# Nanobody design against human SH3 domain-binding glutamic acid-rich-like protein 3

A tyrosine stands among glutamates and small hydrophobic side chains on a helical face of the target, human SH3 domain-binding glutamic acid-rich-like protein 3. All structures and outcomes here are computed from models of the interface, with nothing measured.

Target sequence: SGLRVYSTSVTGSREIKSQQSEVTRILDGKRIQYQLVDISQDNALRDEMRALAGNPKATPPQIVNGDQYCGDYELFVEAVEQNTLQEFLKLA

Starting nanobody: QLQLVESGGGLVQAGGSMRLSCAASGTSDLLYSGWHRQAPGKQRELVAKIMRRRIRYDDSVKGRFTISRDNTKNTVYLQMNSLKVEDTAVYYCAAYVLLGTLERYWGQGTQVTVSS

This is the structural model for those sequences.
């Protein structure tokens, strides 16, 4: 229950929309539970996402587990390809 | 149906250079792509991978090989400089496409032979 996916419900970027949809679709298909955090609701959530990612320019999707940064879309897809998603998501 | 066609391989002397190309047809939306190689009697190994925001190289080729992409031609290149005999292998292009599921496609391979 510490797994969170930072997303935005308000964006003009087709890239962000597609990427965050693909992350949630894959997690749903594998029946992995997560909380979806919509950063469009509060600047504090965006700042939190960027602080956890260690990147002041980070954009959704960003994946975290508790206090631990897991990665962005690129690293997520790489973990799926390598069949290392459990390790990537820090699920033990 | 994504098809990947490698070209540019052949015979080259040690210390020389060669550029491999991998042209993709059938779709324009590659997620990421890369090059693997397989020497006789060995398993296929990653050489280089190019993603939207990251590039990864095997340690044995860092500083000598450069991967790049030309999206207008839907083509990925591997520039190989300072070639060594141990770089001799069949080089395979690989691409990943997200079509409902993450799918990996391989080219048929191109032979690179480095002579001393």
């Amino acid at each position: 229950s510490g797994l969170r996916v930072y997303s935005t419900s308000v964006t003009g970027s087709r890239e962000i929309k597609s990427q965050q949809s693909e992350v949630t679709r894959i997690l749903d298909g594998k029946r992995i539970q997560y909380q979806l955090v919509d950063i469009s609701q509060d600047n504090a959530l965006r700042d939190e996402m960027r602080a956890l990612a260690g990147n002041p320019k980070a954009t959704p999707p960003q994946i975290v587990n508790g206090d631990q940064y897991c990665g962005d879309y690129e690293l997520f897809v790489e973990a799926v390809e390598q069949n290392t998603l459990q390790e990537f998501l820090k699920l033990a | 149906q994504l098809q990947l066609v490698e070209s540019g391989g052949g015979l080259v002397q040690a210390g020389g250079s060669m550029r491999l190309s991998c042209a993709a047809s059938g779709t324009s939306d590659l997620l990421y792509s890369g090059w693997h190689r397989q020497a006789p009697g060995k398993q296929r190994e990653l050489v280089a991978k190019i993603m939207r925001r990251r590039i990864r190289y095997d340690d044995s080729v860092k500083g000598r090989f450069t991967i790049s992409r030309d999206n207008t031609k839907n083509t990925v290149y591997l520039q190989m400089n300072s070639l060594k005999v141990e770089d001799t292998a069949v080089y395979y292009c690989a691409a990943y496409v997200l079509l409902g599921t993450l799918e990996r496609y391989w080219g048929q391979g191109t032979q690179v032979t480095v002579s001393s």

Numbering is sequential along each chain and follows no antibody scheme. At the start, binder Leu31 in CDR1 rests on that tyrosine, target Tyr73. Basic CDR2 residues pair with target Glu15, Asp72, Glu74 and Glu78, while CDR3 reaches target Glu22, Arg25, Val77 and Glu81. Each trial makes replacements in the best binder so far, the incumbent, and is compared with it.

Trial 1. With p.Arg52Pro and p.Gly100Leu, the design ranks better and becomes the incumbent. Binder position 52 gives up a salt bridge to target Glu15, while the new leucine lies against target Glu22, Phe76, Val77 and Val80. Burying a side chain where glycine has none may help, but the pose shifts and neither replacement is tested alone.

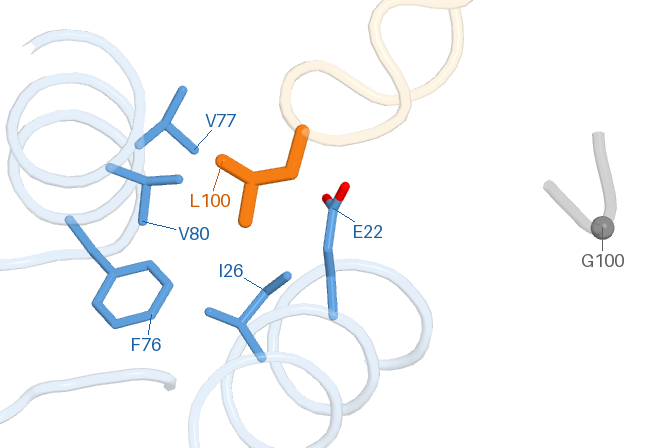
The p.Gly100Leu site, with the old binder overlaid on the new pose, the old residue gray, the new one orange, and target Glu22, Ile26, Phe76, Val77 and Val80 blue. Each close-up shows one of several predicted models, with close polar atoms joined by dashes; the description keeps to bonds found in a majority of the models.

Trial 2. Combining p.Leu31Ala, p.Tyr32Leu, p.Leu99Asp and p.Thr101Asp leaves computed binding about the same, so the incumbent stays. In a shifted pose, binder Asp99 and Asp101 form salt bridges with target Arg14 and Arg25, respectively. Both also sit near target Glu22, and that repulsion, along with lost leucine packing, may cancel the gain.

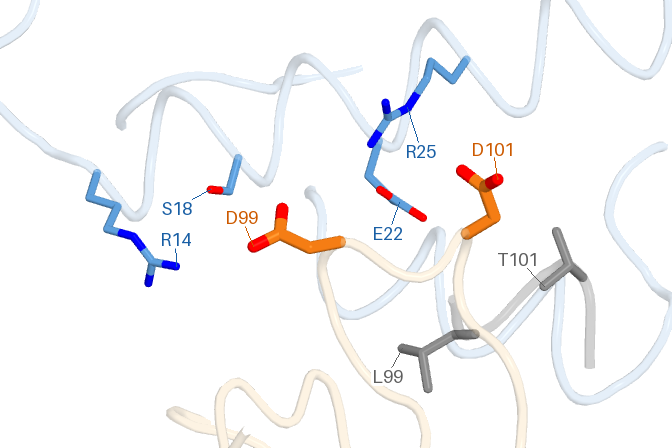
Overlaid binders showing p.Leu99Asp and p.Thr101Asp with target Arg14, Ser18, Glu22 and Arg25.

Trial 3. The replacement p.Tyr96Phe ranks slightly better and is carried forward. The binder's CDR3 tyrosine has no lasting contact, whereas phenylalanine lies against target Glu81. The pose moves, and binder Lys49 regains a starting salt bridge to target Glu78. Removing the hydroxyl may let the ring settle against the helix, although some leucine packing elsewhere is lost.

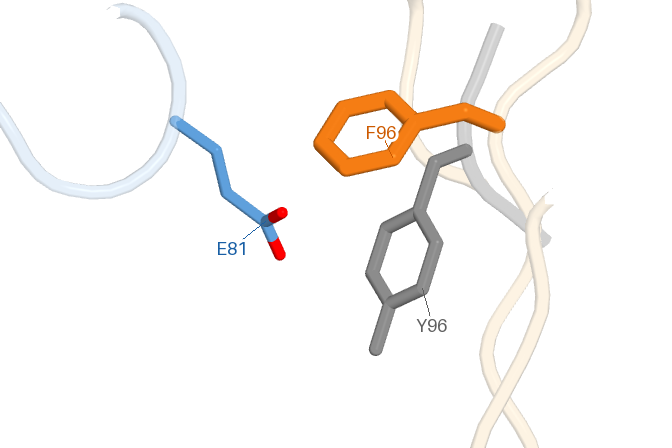
Overlaid binders showing p.Tyr96Phe with target Glu81.

Trial 4. Together, p.Asp29Arg, p.Tyr32Leu, p.Leu98Phe and p.Thr101Gly are expected to enhance affinity, and all four are kept. Binder position 29, previously without a partner, forms a salt bridge with target Glu22. Binder position 32 moves from target Tyr73 and Glu74 to Glu78 and Glu81, and position 98 from target Tyr73 to Glu22, Arg25 and Ile26. The glycine makes no persistent contact. The charge reversal suits an acidic surface, though this trial cannot divide the credit.

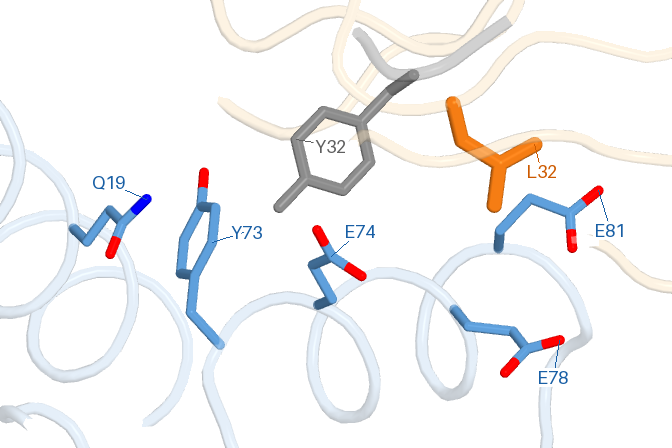
The p.Tyr32Leu site with target Gln19, Tyr73, Glu74, Glu78 and Glu81.

Trial 5. Computed binding goes down with p.Pro52Leu, so proline stays. The CDR2 proline sits against target Glu74, whereas leucine makes a backbone hydrogen bond to it. Other contacts appear, but binder Leu32 and Lys49 lose their packing against target Glu78. The proline ring may hold the loop in a shape that serves these other residues.

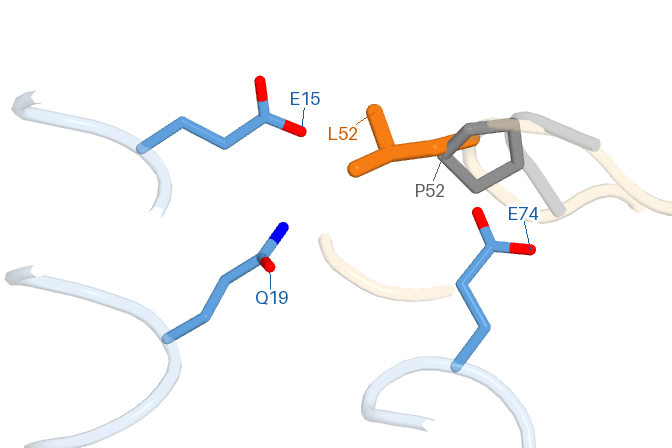
The p.Pro52Leu site with target Glu15, Gln19 and Glu74.

Trial 6. A design with p.Arg53Lys and p.Leu102Pro is predicted to bind better and takes over as incumbent. Binder Lys53 keeps the salt bridge to target Asp72 and the backbone hydrogen bond to target Glu74, and adds packing against the latter. Binder Pro102 covers target Ile26 and Val80, as leucine does. A closer CDR2 fit or a stiffer CDR3 could each account for the gain.

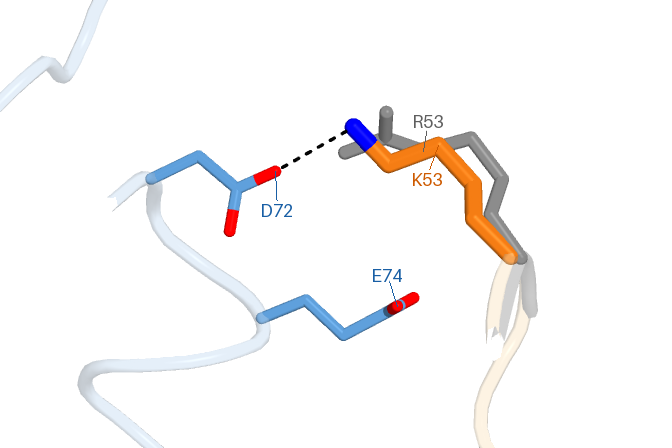
The p.Arg53Lys site with target Asp72 and Glu74.

Trial 7. The set p.Arg29Ser, p.Arg56Ile, p.Leu100Arg and p.Arg104Thr ranks far worse and is dropped. Removing the binder's arginines breaks salt bridges to target Glu22, Glu78 and Glu81, and its new Arg100 finds no stable partner. Positive charge probably helps only where it can reach an acid.

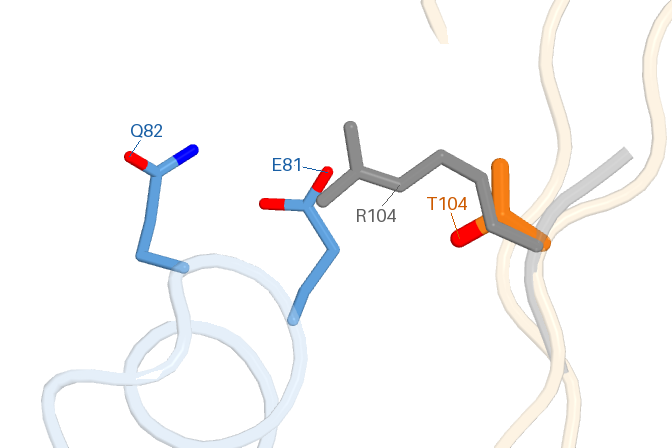
The p.Arg104Thr site with target Glu81 and Gln82.

Trial 8. With p.Phe98Leu, computed binding is essentially unchanged, and the incumbent keeps phenylalanine. Leucine still touches target Glu22 and Ile26, trading target Arg25 for Val77 and Val80. This new hydrophobic contact may offset losses elsewhere, including the salt bridge made by binder Arg29.

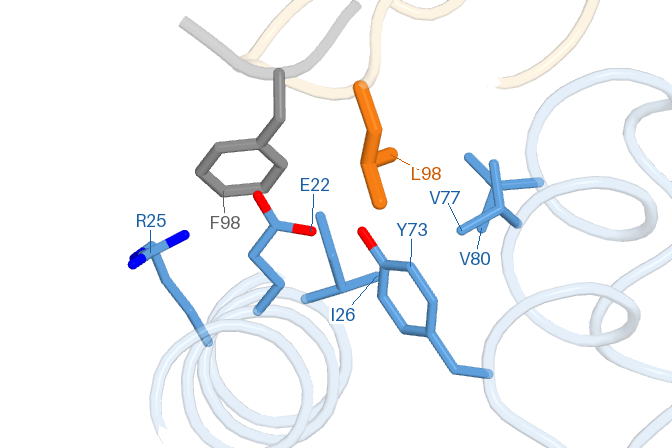
The p.Phe98Leu site with target Glu22, Arg25, Ile26, Tyr73, Val77 and Val80.

Trial 9. On its own, p.Arg29Asn is expected to reduce affinity, and it is not kept. The shorter, neutral asparagine loses the salt bridge to target Glu22, and binder Phe98 slips from target Arg25 and Ile26 toward Tyr73 and Val77. This supports a role for the arginine, perhaps in positioning nearby residues as well as pairing charges.

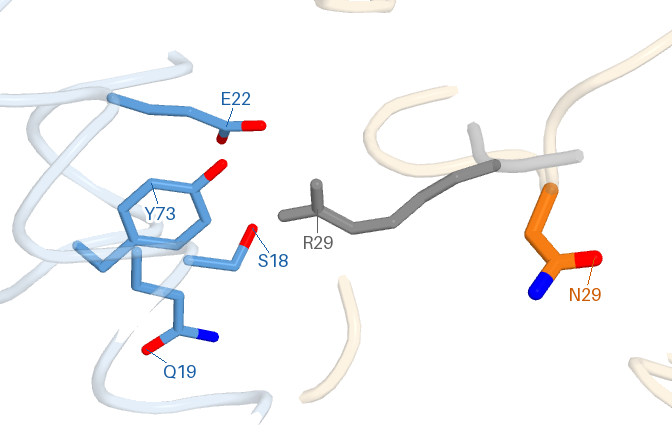
The p.Arg29Asn site with target Ser18, Gln19, Glu22 and Tyr73.

Trial 10. The p.Leu31Val variant ranks far worse, and the incumbent stands. Binder Leu31 lies across target Tyr73 and Val77, but the variant cannot be placed reliably on the target. Valine is shorter and branches closer to the backbone, yet there are no trustworthy contacts to show whether that matters.

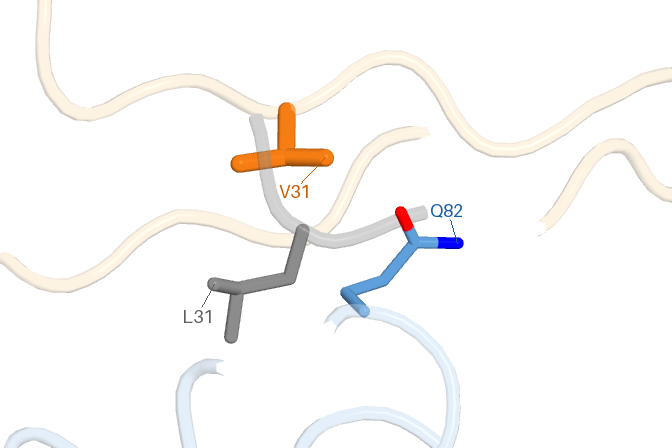
Overlaid binders showing p.Leu31Val with target Gln82.

Trial 11. Pairing p.Leu31Val with p.Ser33Met ranks about level with the incumbent, which stays. Here binder Val31 reaches target Tyr73 and Val77 as leucine does, while binder position 33 has no steady contact before or after. Valine can therefore fit, and the contacts do not explain the difference from trial 10.

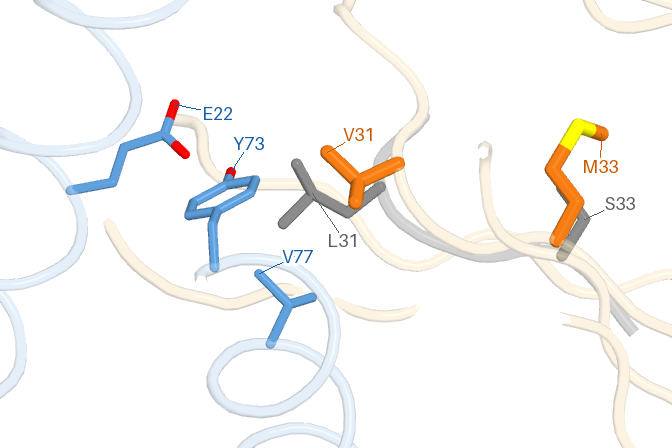
The p.Leu31Val and p.Ser33Met sites with target Glu22, Tyr73 and Val77.

Trial 12. Under p.Leu31Ala, p.Arg56Ile, p.Leu100Arg and p.Arg104Thr, computed binding goes down sharply, and none is kept. Alanine only grazes target Tyr73 and Val77, and binder Arg100 hardly meets target Arg25, a like charge. The salt bridges from binder positions 56 and 104 disappear, as does that of the unchanged Arg29. The three replacements shared with trial 7 are the likely common cause.

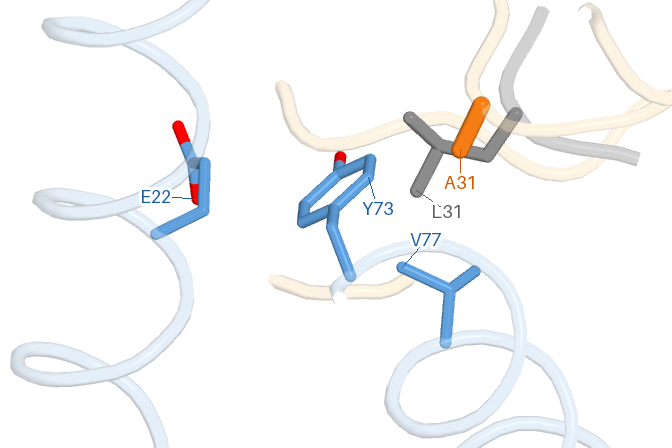
The p.Leu31Ala site with target Glu22, Tyr73 and Val77.

Trial 13. The design carrying p.Leu32Met and p.Phe98Leu is predicted to bind worse and is set aside. Methionine adds contact with target Val77, and the new leucine stays on target Glu22 and Ile26, but binder Met51 and Pro52 lose their packing against target Glu74. Since p.Phe98Leu alone is neutral, the methionine or the combination appears responsible.

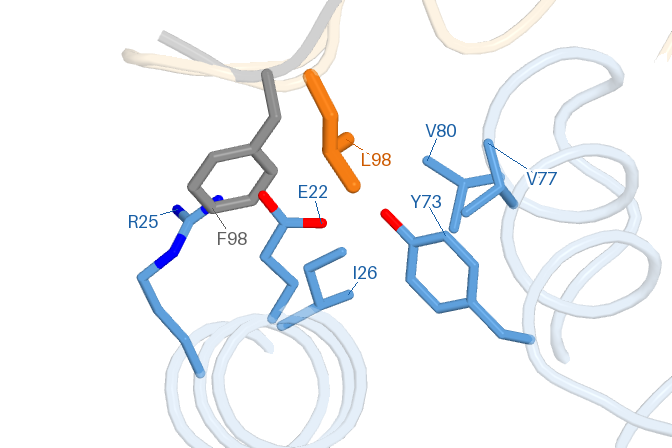
The p.Phe98Leu site in this pairing, with target Glu22, Arg25, Ile26, Tyr73, Val77 and Val80.

Trial 14. Introducing p.Arg29Asp, p.Leu31Val, p.Pro52Arg and p.Lys53Arg is expected to reduce affinity greatly, so the incumbent remains. No dependable pose emerges. Aspartate could repel target Glu22, the partner of binder Arg29, but p.Leu31Val alone gives a similar result, so the cause is unresolved.

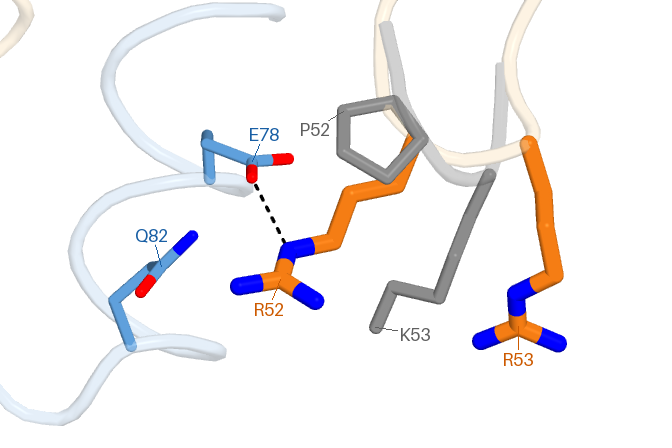
Overlaid binders showing p.Pro52Arg and p.Lys53Arg with target Glu78 and Gln82.

Trial 15. With p.Leu31Ile and p.Arg54Tyr, the design ranks far worse and is discarded. In the incumbent, binder Arg54 pairs with target Asp72 and Glu74 and leans on target Leu75. Tyrosine cannot supply that charge, but the variant's placement is too uncertain to separate this loss from the altered branching at binder position 31.

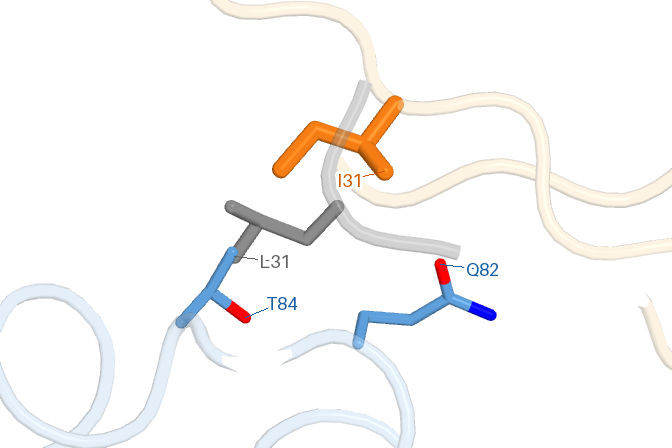
Overlaid binders showing p.Leu31Ile with target Gln82 and Thr84.

Trial 16. The pair p.Arg56Asn and p.Phe98Tyr is predicted to bind far worse, leaving the incumbent in place. Asparagine cannot reproduce the salt bridge to target Glu78, and tyrosine adds a polar hydroxyl to a ring that lies against target Glu22, Arg25 and Ile26. Either could matter, but the model offers no reliable arrangement to check.

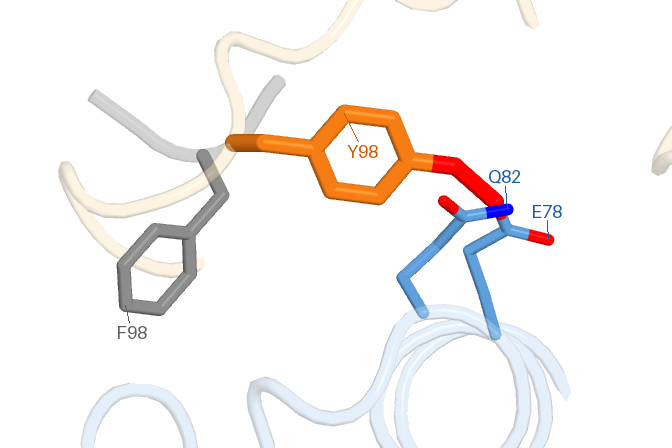
Overlaid binders showing p.Phe98Tyr with target Glu78 and Gln82.

The best design overall comes from trial 6. It carries p.Asp29Arg, p.Tyr32Leu, p.Arg52Pro, p.Arg53Lys, p.Tyr96Phe, p.Leu98Phe, p.Gly100Leu, p.Thr101Gly and p.Leu102Pro. It ranks far better than the start, with moderate confidence in its predicted interface.

Final nanobody: QLQLVESGGGLVQAGGSMRLSCAASGTSRLLLSGWHRQAPGKQRELVAKIMPKRIRYDDSVKGRFTISRDNTKNTVYLQMNSLKVEDTAVYYCAAFVFLLGPERYWGQGTQVTVSS

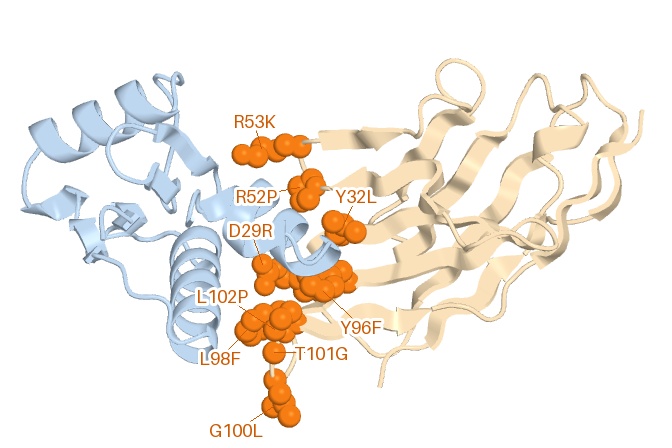
The whole final complex, with the target pale blue, the binder pale orange and side chains that differ from the start as orange spheres.

The predictions favor long, basic side chains placed against the target's acids. Binder Arg29 meets target Glu22, binder Lys53 and Arg54 engage target Asp72 and Glu74, and binder Lys49, Arg56 and Arg104 between them cover target Glu78 and Glu81. Of these binder residues, only Arg29 is tested by a single replacement.

They also favor nonpolar packing along the helices: binder Leu31 on target Tyr73 and Val77, binder Leu32 and Phe96 around target Glu81, binder Met51 and Pro52 on target Glu74, and binder Phe98 and Pro102 on target Ile26. Leucine serves about as well at binder position 98.

In the binder, the predictions argue against removing paired arginines, even with a new one at position 100, and against leucine at 52 or methionine at 32 alongside Leu98. Shortening or rebranching Leu31 is risky, although valine is tolerated with Met33. Acids added to CDR3 near target Glu22 bring no net computed gain in the one combination tried.